User: How can a small helical binder cover a hydrophobic patch while also satisfying the polar and charged groups around it? That is the problem at this site on a DNA-binding NtrC family response regulator from Acidobacteriota.

Target sequence: MNDRPEIRVFVVDDEKVIASTLTTILKHSGFAAVAFTNPLDALSAADEKTPDLLISDVVMPELSGIELAIQLKKKAPSCKVLLFSGQAATADLLASARKGGHDFSLLAKPIHPTDLLNAIRELKN

Starting minibinder: MRDKLEELIEALEKIVERRAKSESPEAIQQLKYLVSFMRSLKNSGDVSDEIYDSVAEVVADLQ

Folding the sequences together gives this model.
């Protein structure tokens, strides 16, 4: 852990409790995780240094997690994306992203730490 | 002797109680997962200064 390159993770959720608790779990697991409650702030931070992984809520004020992911992948095509939602009814948004060539993984929140880490492990290039 | 890690976990538990009505059910459950995670780490002895400091920051932000 102390001699490996850290994977940079942006955690984005407009609910601070969710963003900060997920970020803590990731930091324990050896990730360089940073929390954002505003997706526009995450995009600005990516202009300075791109993340390797985006973990984002889908439904947020100002910019959805799907649109955030699409914009972020334009800046960093190798960035992996994991979306999470408390609502099953995001299918239309995911279908639109898929039509545009983006097939994002989705998990239900709340996310158990084990499920989060397993989902990250299962993300392929 | 009183364990600083146990005090920190108890502070998280009190935040769960205080915020149960003001936070979404998802946020409360996410916080409960953090409590359970921290207790598991305490039982295994796998709590670094980094994780302690990170959780302490969460507690300070949410009080």

Model: The binder meets the site mainly with its second and third helices. Every structure and binding effect discussed here is computed rather than measured.

User: Binder Ser24 hydrogen-bonds to target Glu15, while Gln30 touches target Ile18 and Leu22 and bonds to the Ile111 backbone. Does a variant with Ser24 to Thr and Gln30 to Ile hold on more tightly?

Model: Seemingly not; its predicted grip loosens. Binder Thr24 keeps its bond. Ile30 touches target Ile18 and Thr21 but cannot make the backbone bond, which may explain the loss.

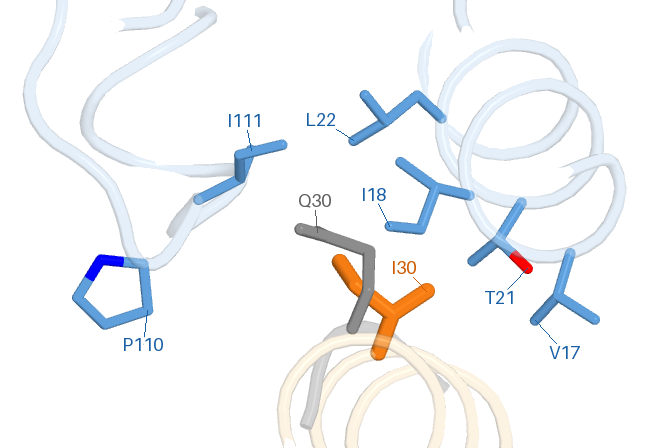
Gln30 to Ile, old side chain gray and new orange, with target residues including Ile18, Thr21 and Ile111 in blue. The close-ups each come from a single predicted structure, whose polar contacts are dashed; a bond that most other predictions lack is treated as absent in the text.

User: Binder Tyr33 lies along target Pro110 through Pro113, and loop residue Asp46 grazes target His28. Will Tyr33 to Met with Asp46 to Glu strengthen engagement?

Model: No, modelled binding weakens. Met33 reaches only target Pro110 and His112, while Glu46 stays peripheral. A flexible chain probably covers this stretch less well than a ring.

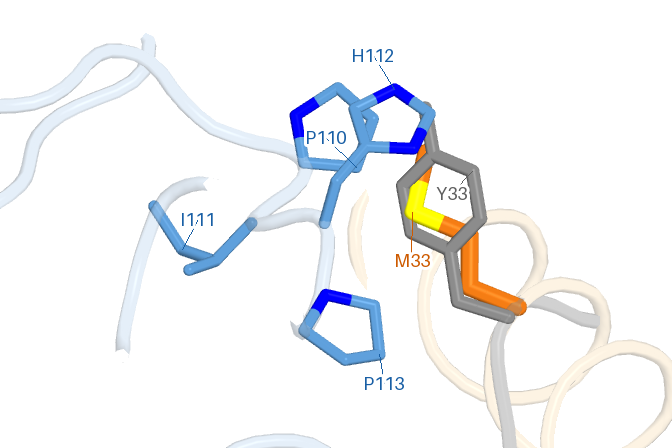
Tyr33 to Met beside target Pro110 through Pro113.

User: Val58, on the binder's third helix, brushes target Ser20 and Thr24. Does Val58 to Leu cost us anything?

Model: No cost; predicted binding holds. Leucine adds only a glancing contact with target Thr21, and the starting design remains the current lead.

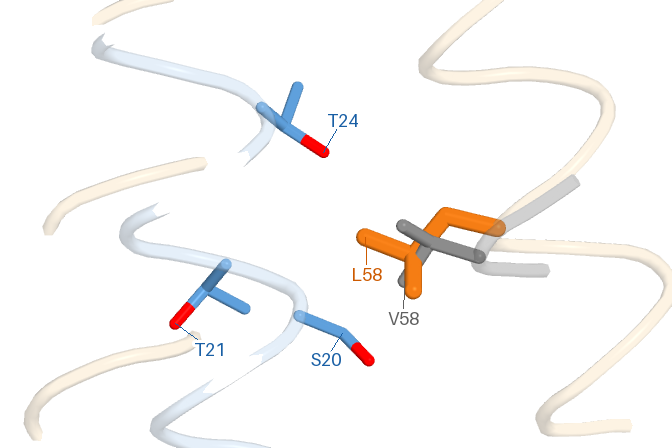
Val58 to Leu near target Ser20, Thr21 and Thr24.

User: Does replacing that valine and the serine bonded to target Glu15, as Val58 to Gln and Ser24 to His, tighten the hold?

Model: Seemingly not; the computed grip loosens greatly. No reliable bound arrangement emerges, so contacts cannot tell us which substitution is responsible.

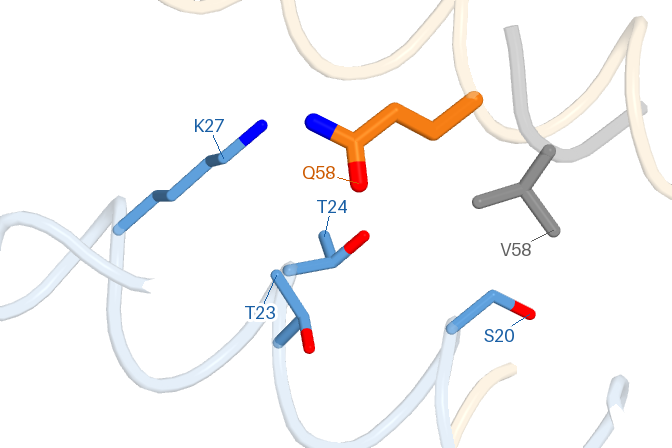
Val58 to Gln, overlaid on the earlier pose, near target Ser20, Thr24 and Lys27.

User: Ile51, also on the third helix, rests against target His28. Will Ile51 to Thr let the binder engage more strongly?

Model: Yes, far more strongly in the prediction, and this variant becomes the current lead. Thr51 keeps the contact and adds a hydrogen bond to His28, while binder Gln30 gains target Pro110. The hydroxyl probably helps by giving the histidine a polar partner.

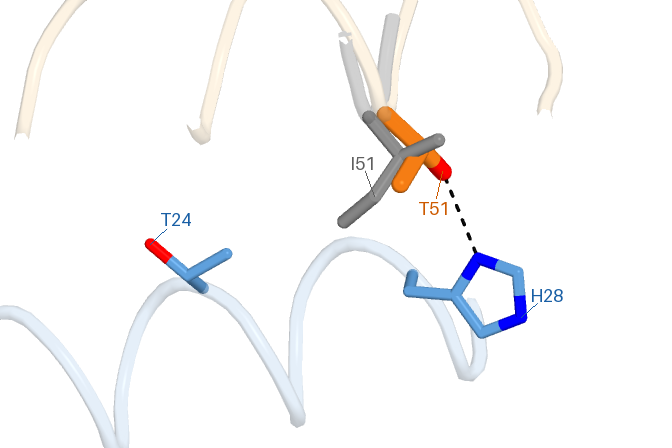
Ile51 to Thr beside target Thr24 and His28.

User: Binder Leu34 sits against target Thr21 and Ile25, and Ser54 hydrogen-bonds to target Thr24. Does Leu34 to Phe with Ser54 to Ala cost us anything?

Model: Yes, much of the predicted binding is lost. Alanine has no hydroxyl to offer, but without a dependable model of the complex the cause stays uncertain.

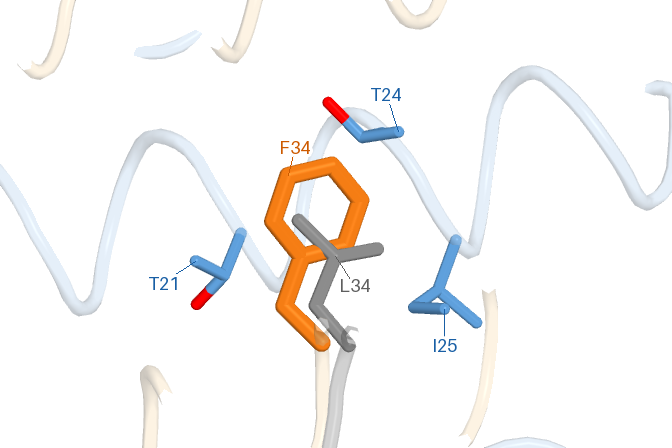
Leu34 to Phe, overlaid on the earlier pose, near target Thr21, Thr24 and Ile25.

User: Binder Ala27 nestles against target Val17 and Ile18. Does Ala27 to Ser hold more tightly alongside Ser54 to Arg, replacing that same serine?

Model: Seemingly not; the modelled grip loosens. Ser27 bonds to target Glu15 but leaves Ile18. Arg54 gives up the bond to target Thr24 and approaches Lys27, where like charges may repel.

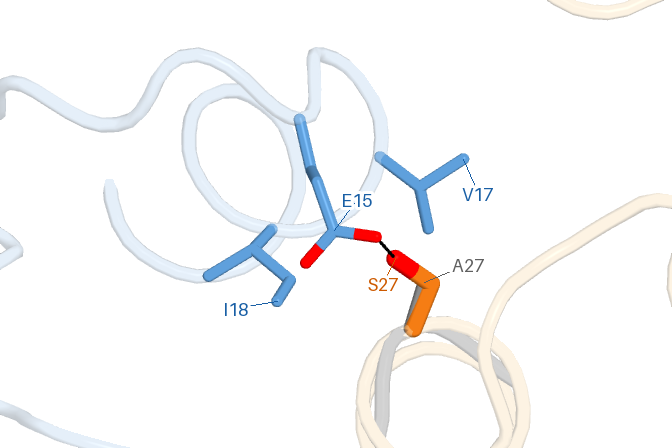
Ala27 to Ser near target Glu15, Val17 and Ile18.

User: Will Tyr33 to Met with Ser54 to Ala, changing the partners of the target's proline stretch and Thr24, strengthen engagement?

Model: No, it is predicted to be far weaker. Met33 again covers less, and Ala54 touches target Thr24 and Lys27 without a hydrogen bond. A new salt bridge from binder Glu57 to target Lys27 apparently cannot compensate.

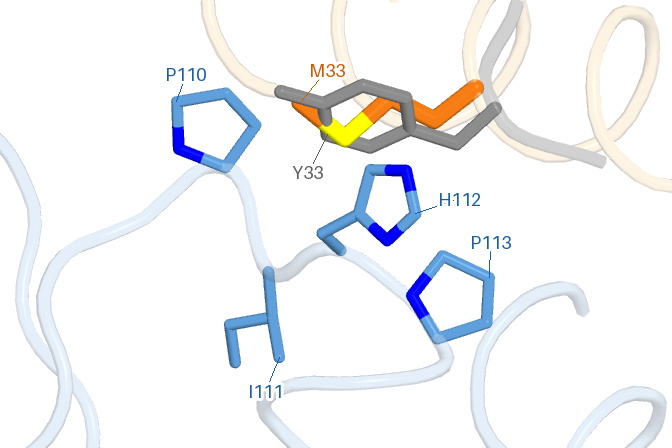
Tyr33 to Met facing target Pro110, Ile111, His112 and Pro113.

User: Is there a cost to combining Tyr33 to Met, at that stretch, with Leu34 to Phe, opposite target Thr21 and Ile25?

Model: No cost; computed binding holds, and the current lead stays. Phe34 spans target Thr21, Thr24 and Ile25, and binder Glu26 forms a salt bridge with target Lys109. These gains may offset methionine's smaller footprint. Phenylalanine can evidently fit, which casts suspicion on Ala54 in their earlier pairing.

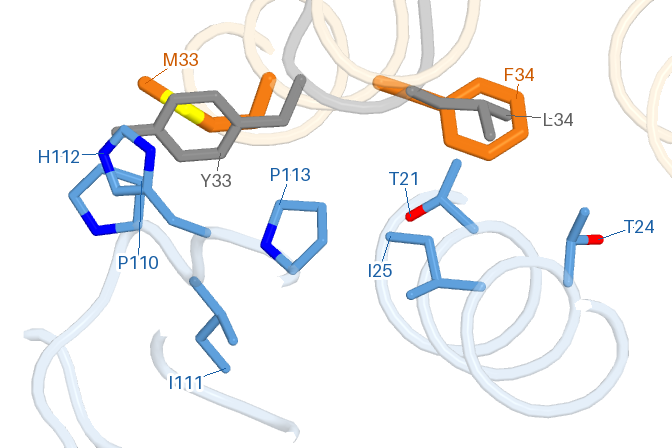
Tyr33 to Met and Leu34 to Phe near target Thr21, Thr24, Ile25 and Pro110 through Pro113.

User: Arg19, on the binder's first helix, skims target Val17. Does Arg19 to Val, with Tyr33 to Asp at the proline stretch, tighten the hold?

Model: Seemingly not; the predicted grip loosens sharply. Val19 makes no lasting contact, Asp33 only grazes the stretch, and binder Ser54 loses its hydrogen bond. A short, charged side chain probably suits this largely nonpolar surface poorly.

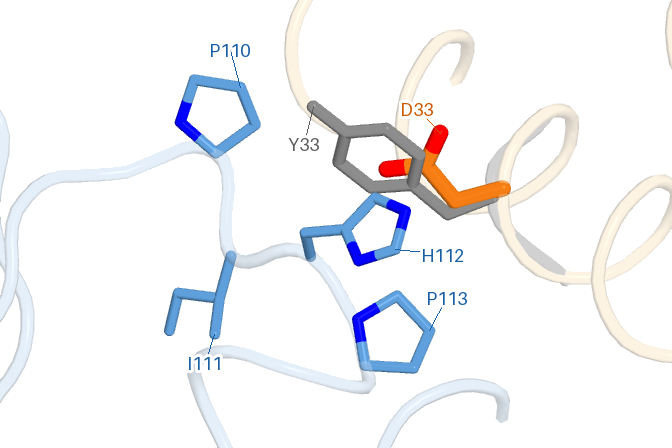
Tyr33 to Asp beside target Pro110 through Pro113.

User: Leu31, on the second helix, presses against target Val17. Will Leu31 to Val let the binder engage more strongly?

Model: No, far less strongly in the model. Val31 scarcely reaches target Val17 and Thr21, and binder Gln30 loses target Pro110. This lone substitution suggests that leucine's reach matters, though valine also favors helices less.

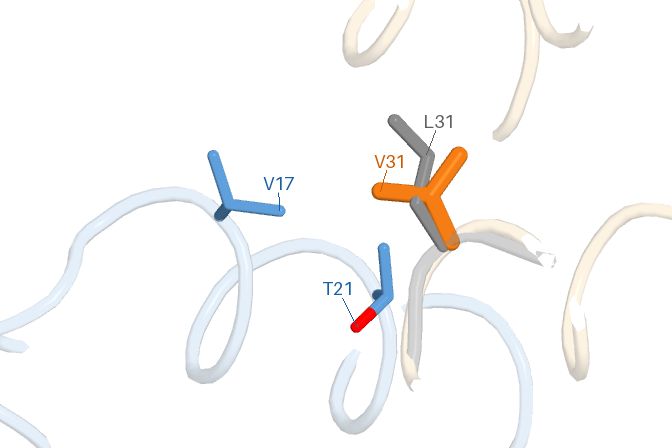
Leu31 to Val near target Val17 and Thr21.

User: At those same contacts with target Val17 and the proline stretch, do Leu31 to Met and Tyr33 to Arg cost us anything?

Model: Yes, predicted binding falls steeply. The binder cannot be placed reliably, leaving each substitution's share unknown.

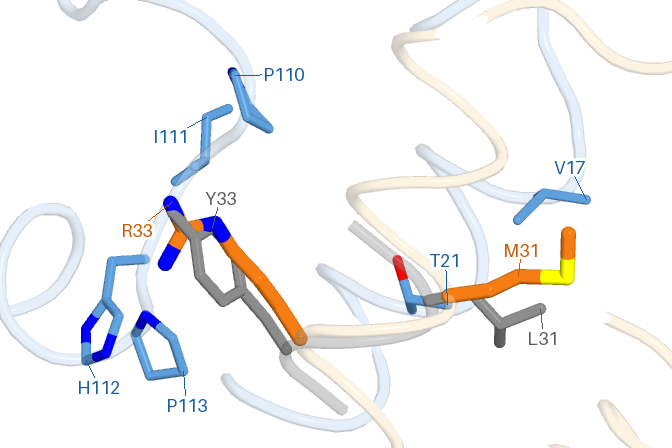
Leu31 to Met and Tyr33 to Arg, overlaid on the earlier pose, near target Val17, Thr21 and Pro110 through Pro113.

User: Binder Asp61 forms a salt bridge with target Lys16. Does the Asp61 to Glu variant hold on more tightly?

Model: Seemingly not; its modelled grip stays similar, and aspartate is kept. Glu61 still touches Lys16 but trades the bridge for a hydrogen bond to target Ser20, perhaps an even exchange.

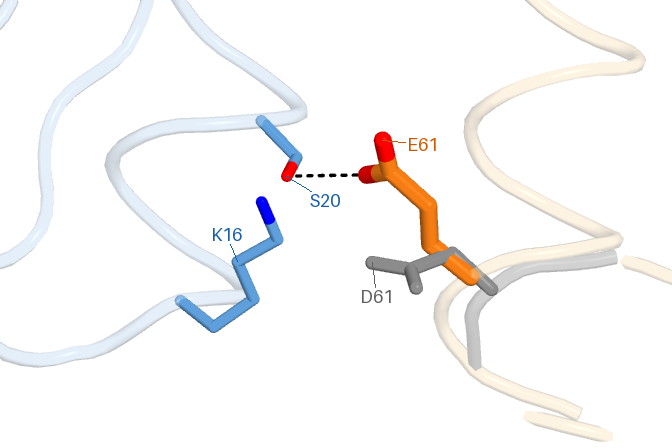
Asp61 to Glu beside target Lys16 and Ser20.

User: Binder Ala60 has no consistent target contact. Will Ala60 to Lys, with Tyr33 to Met along the proline stretch, strengthen engagement?

Model: No, computed binding weakens. Lys60 finds no partner, while Met33 loses target Ile111 and Pro113, the likelier cause.

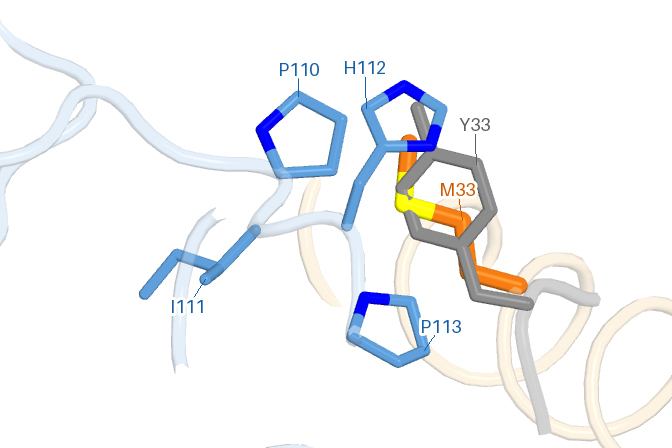
Tyr33 to Met alongside target Pro110 through Pro113.

User: Binder Glu50 has no regular target partner, and Val58 now rests on target Ser20. Does Glu50 to Leu with Val58 to Leu cost us anything?

Model: No, it gains predicted binding and becomes the current lead. Leu50 meets target His28, and Leu58 covers target Ser20 and Thr24, although binder Tyr33 slips off target Pro113. Added nonpolar contact plausibly helps. Leu58 alone is neutral in the starting design, so the gain may come from Leu50 or the combination.

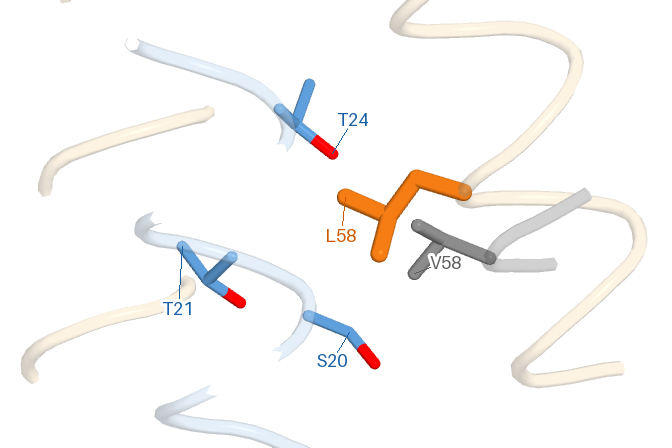
Val58 to Leu facing target Ser20, Thr21 and Thr24.

User: Binder Thr51 hydrogen-bonds to target His28, and Leu62 brushes target Val17. Does Thr51 to Arg with Leu62 to Phe tighten the hold?

Model: Seemingly not; the predicted grip loosens greatly. Phe62 reaches target Lys16, Val17 and Ser20, but Arg51 touches His28 without bonding, and binder Phe37 and Ser54 lose that histidine. Disrupting this cluster is a likely cause.

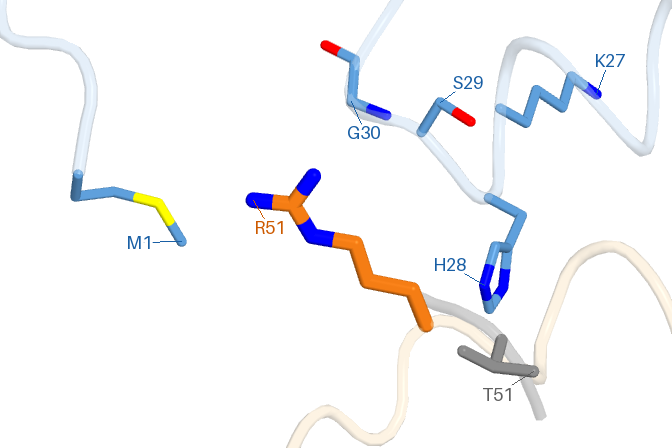
Thr51 to Arg near target Lys27, His28 and Ser29.

User: Which design comes out best overall?

Model: The one carrying Glu50 to Leu, Ile51 to Thr and Val58 to Leu, predicted to bind far better than the start.

Final sequence: MRDKLEELIEALEKIVERRAKSESPEAIQQLKYLVSFMRSLKNSGDVSDLTYDSVAELVADLQ

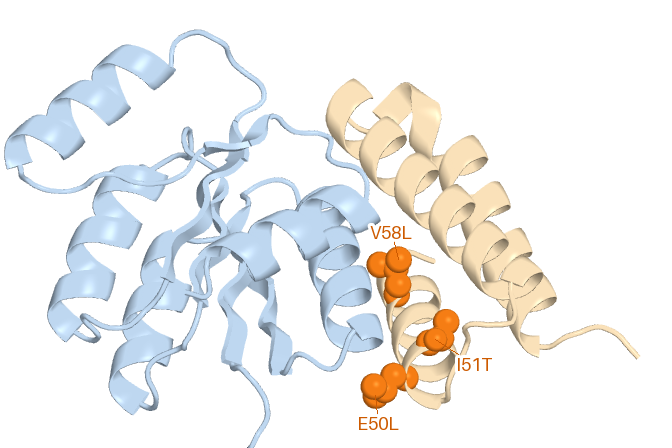
The final complex, target pale blue and binder pale orange, with substituted Leu50, Thr51 and Leu58 as orange spheres.

User: What does this target want from a binder?

Model: The predictions favor a small hydrogen-bonding partner for target His28, binder Thr51, amid nonpolar Phe37, Met38, Leu41 and Leu50. On the binder's second helix, they favor Leu31 reaching target Val17, Gln30 bonding to the target's Ile111 backbone, aromatic Tyr33 along the proline stretch, and a bulky hydrophobic residue at 34. On the third helix, they favor small, polar Ser54 beside target Thr24, although its hydrogen bond is absent from the final model. Binder Leu58 fits against target Ser20 and Thr24, and either acidic residue serves at 61.

They argue against shortening binder Leu31 and, less certainly because those substitutions come in pairs, against charge at 33, isoleucine at 30, alanine at 54, and arginine at 51 or 54.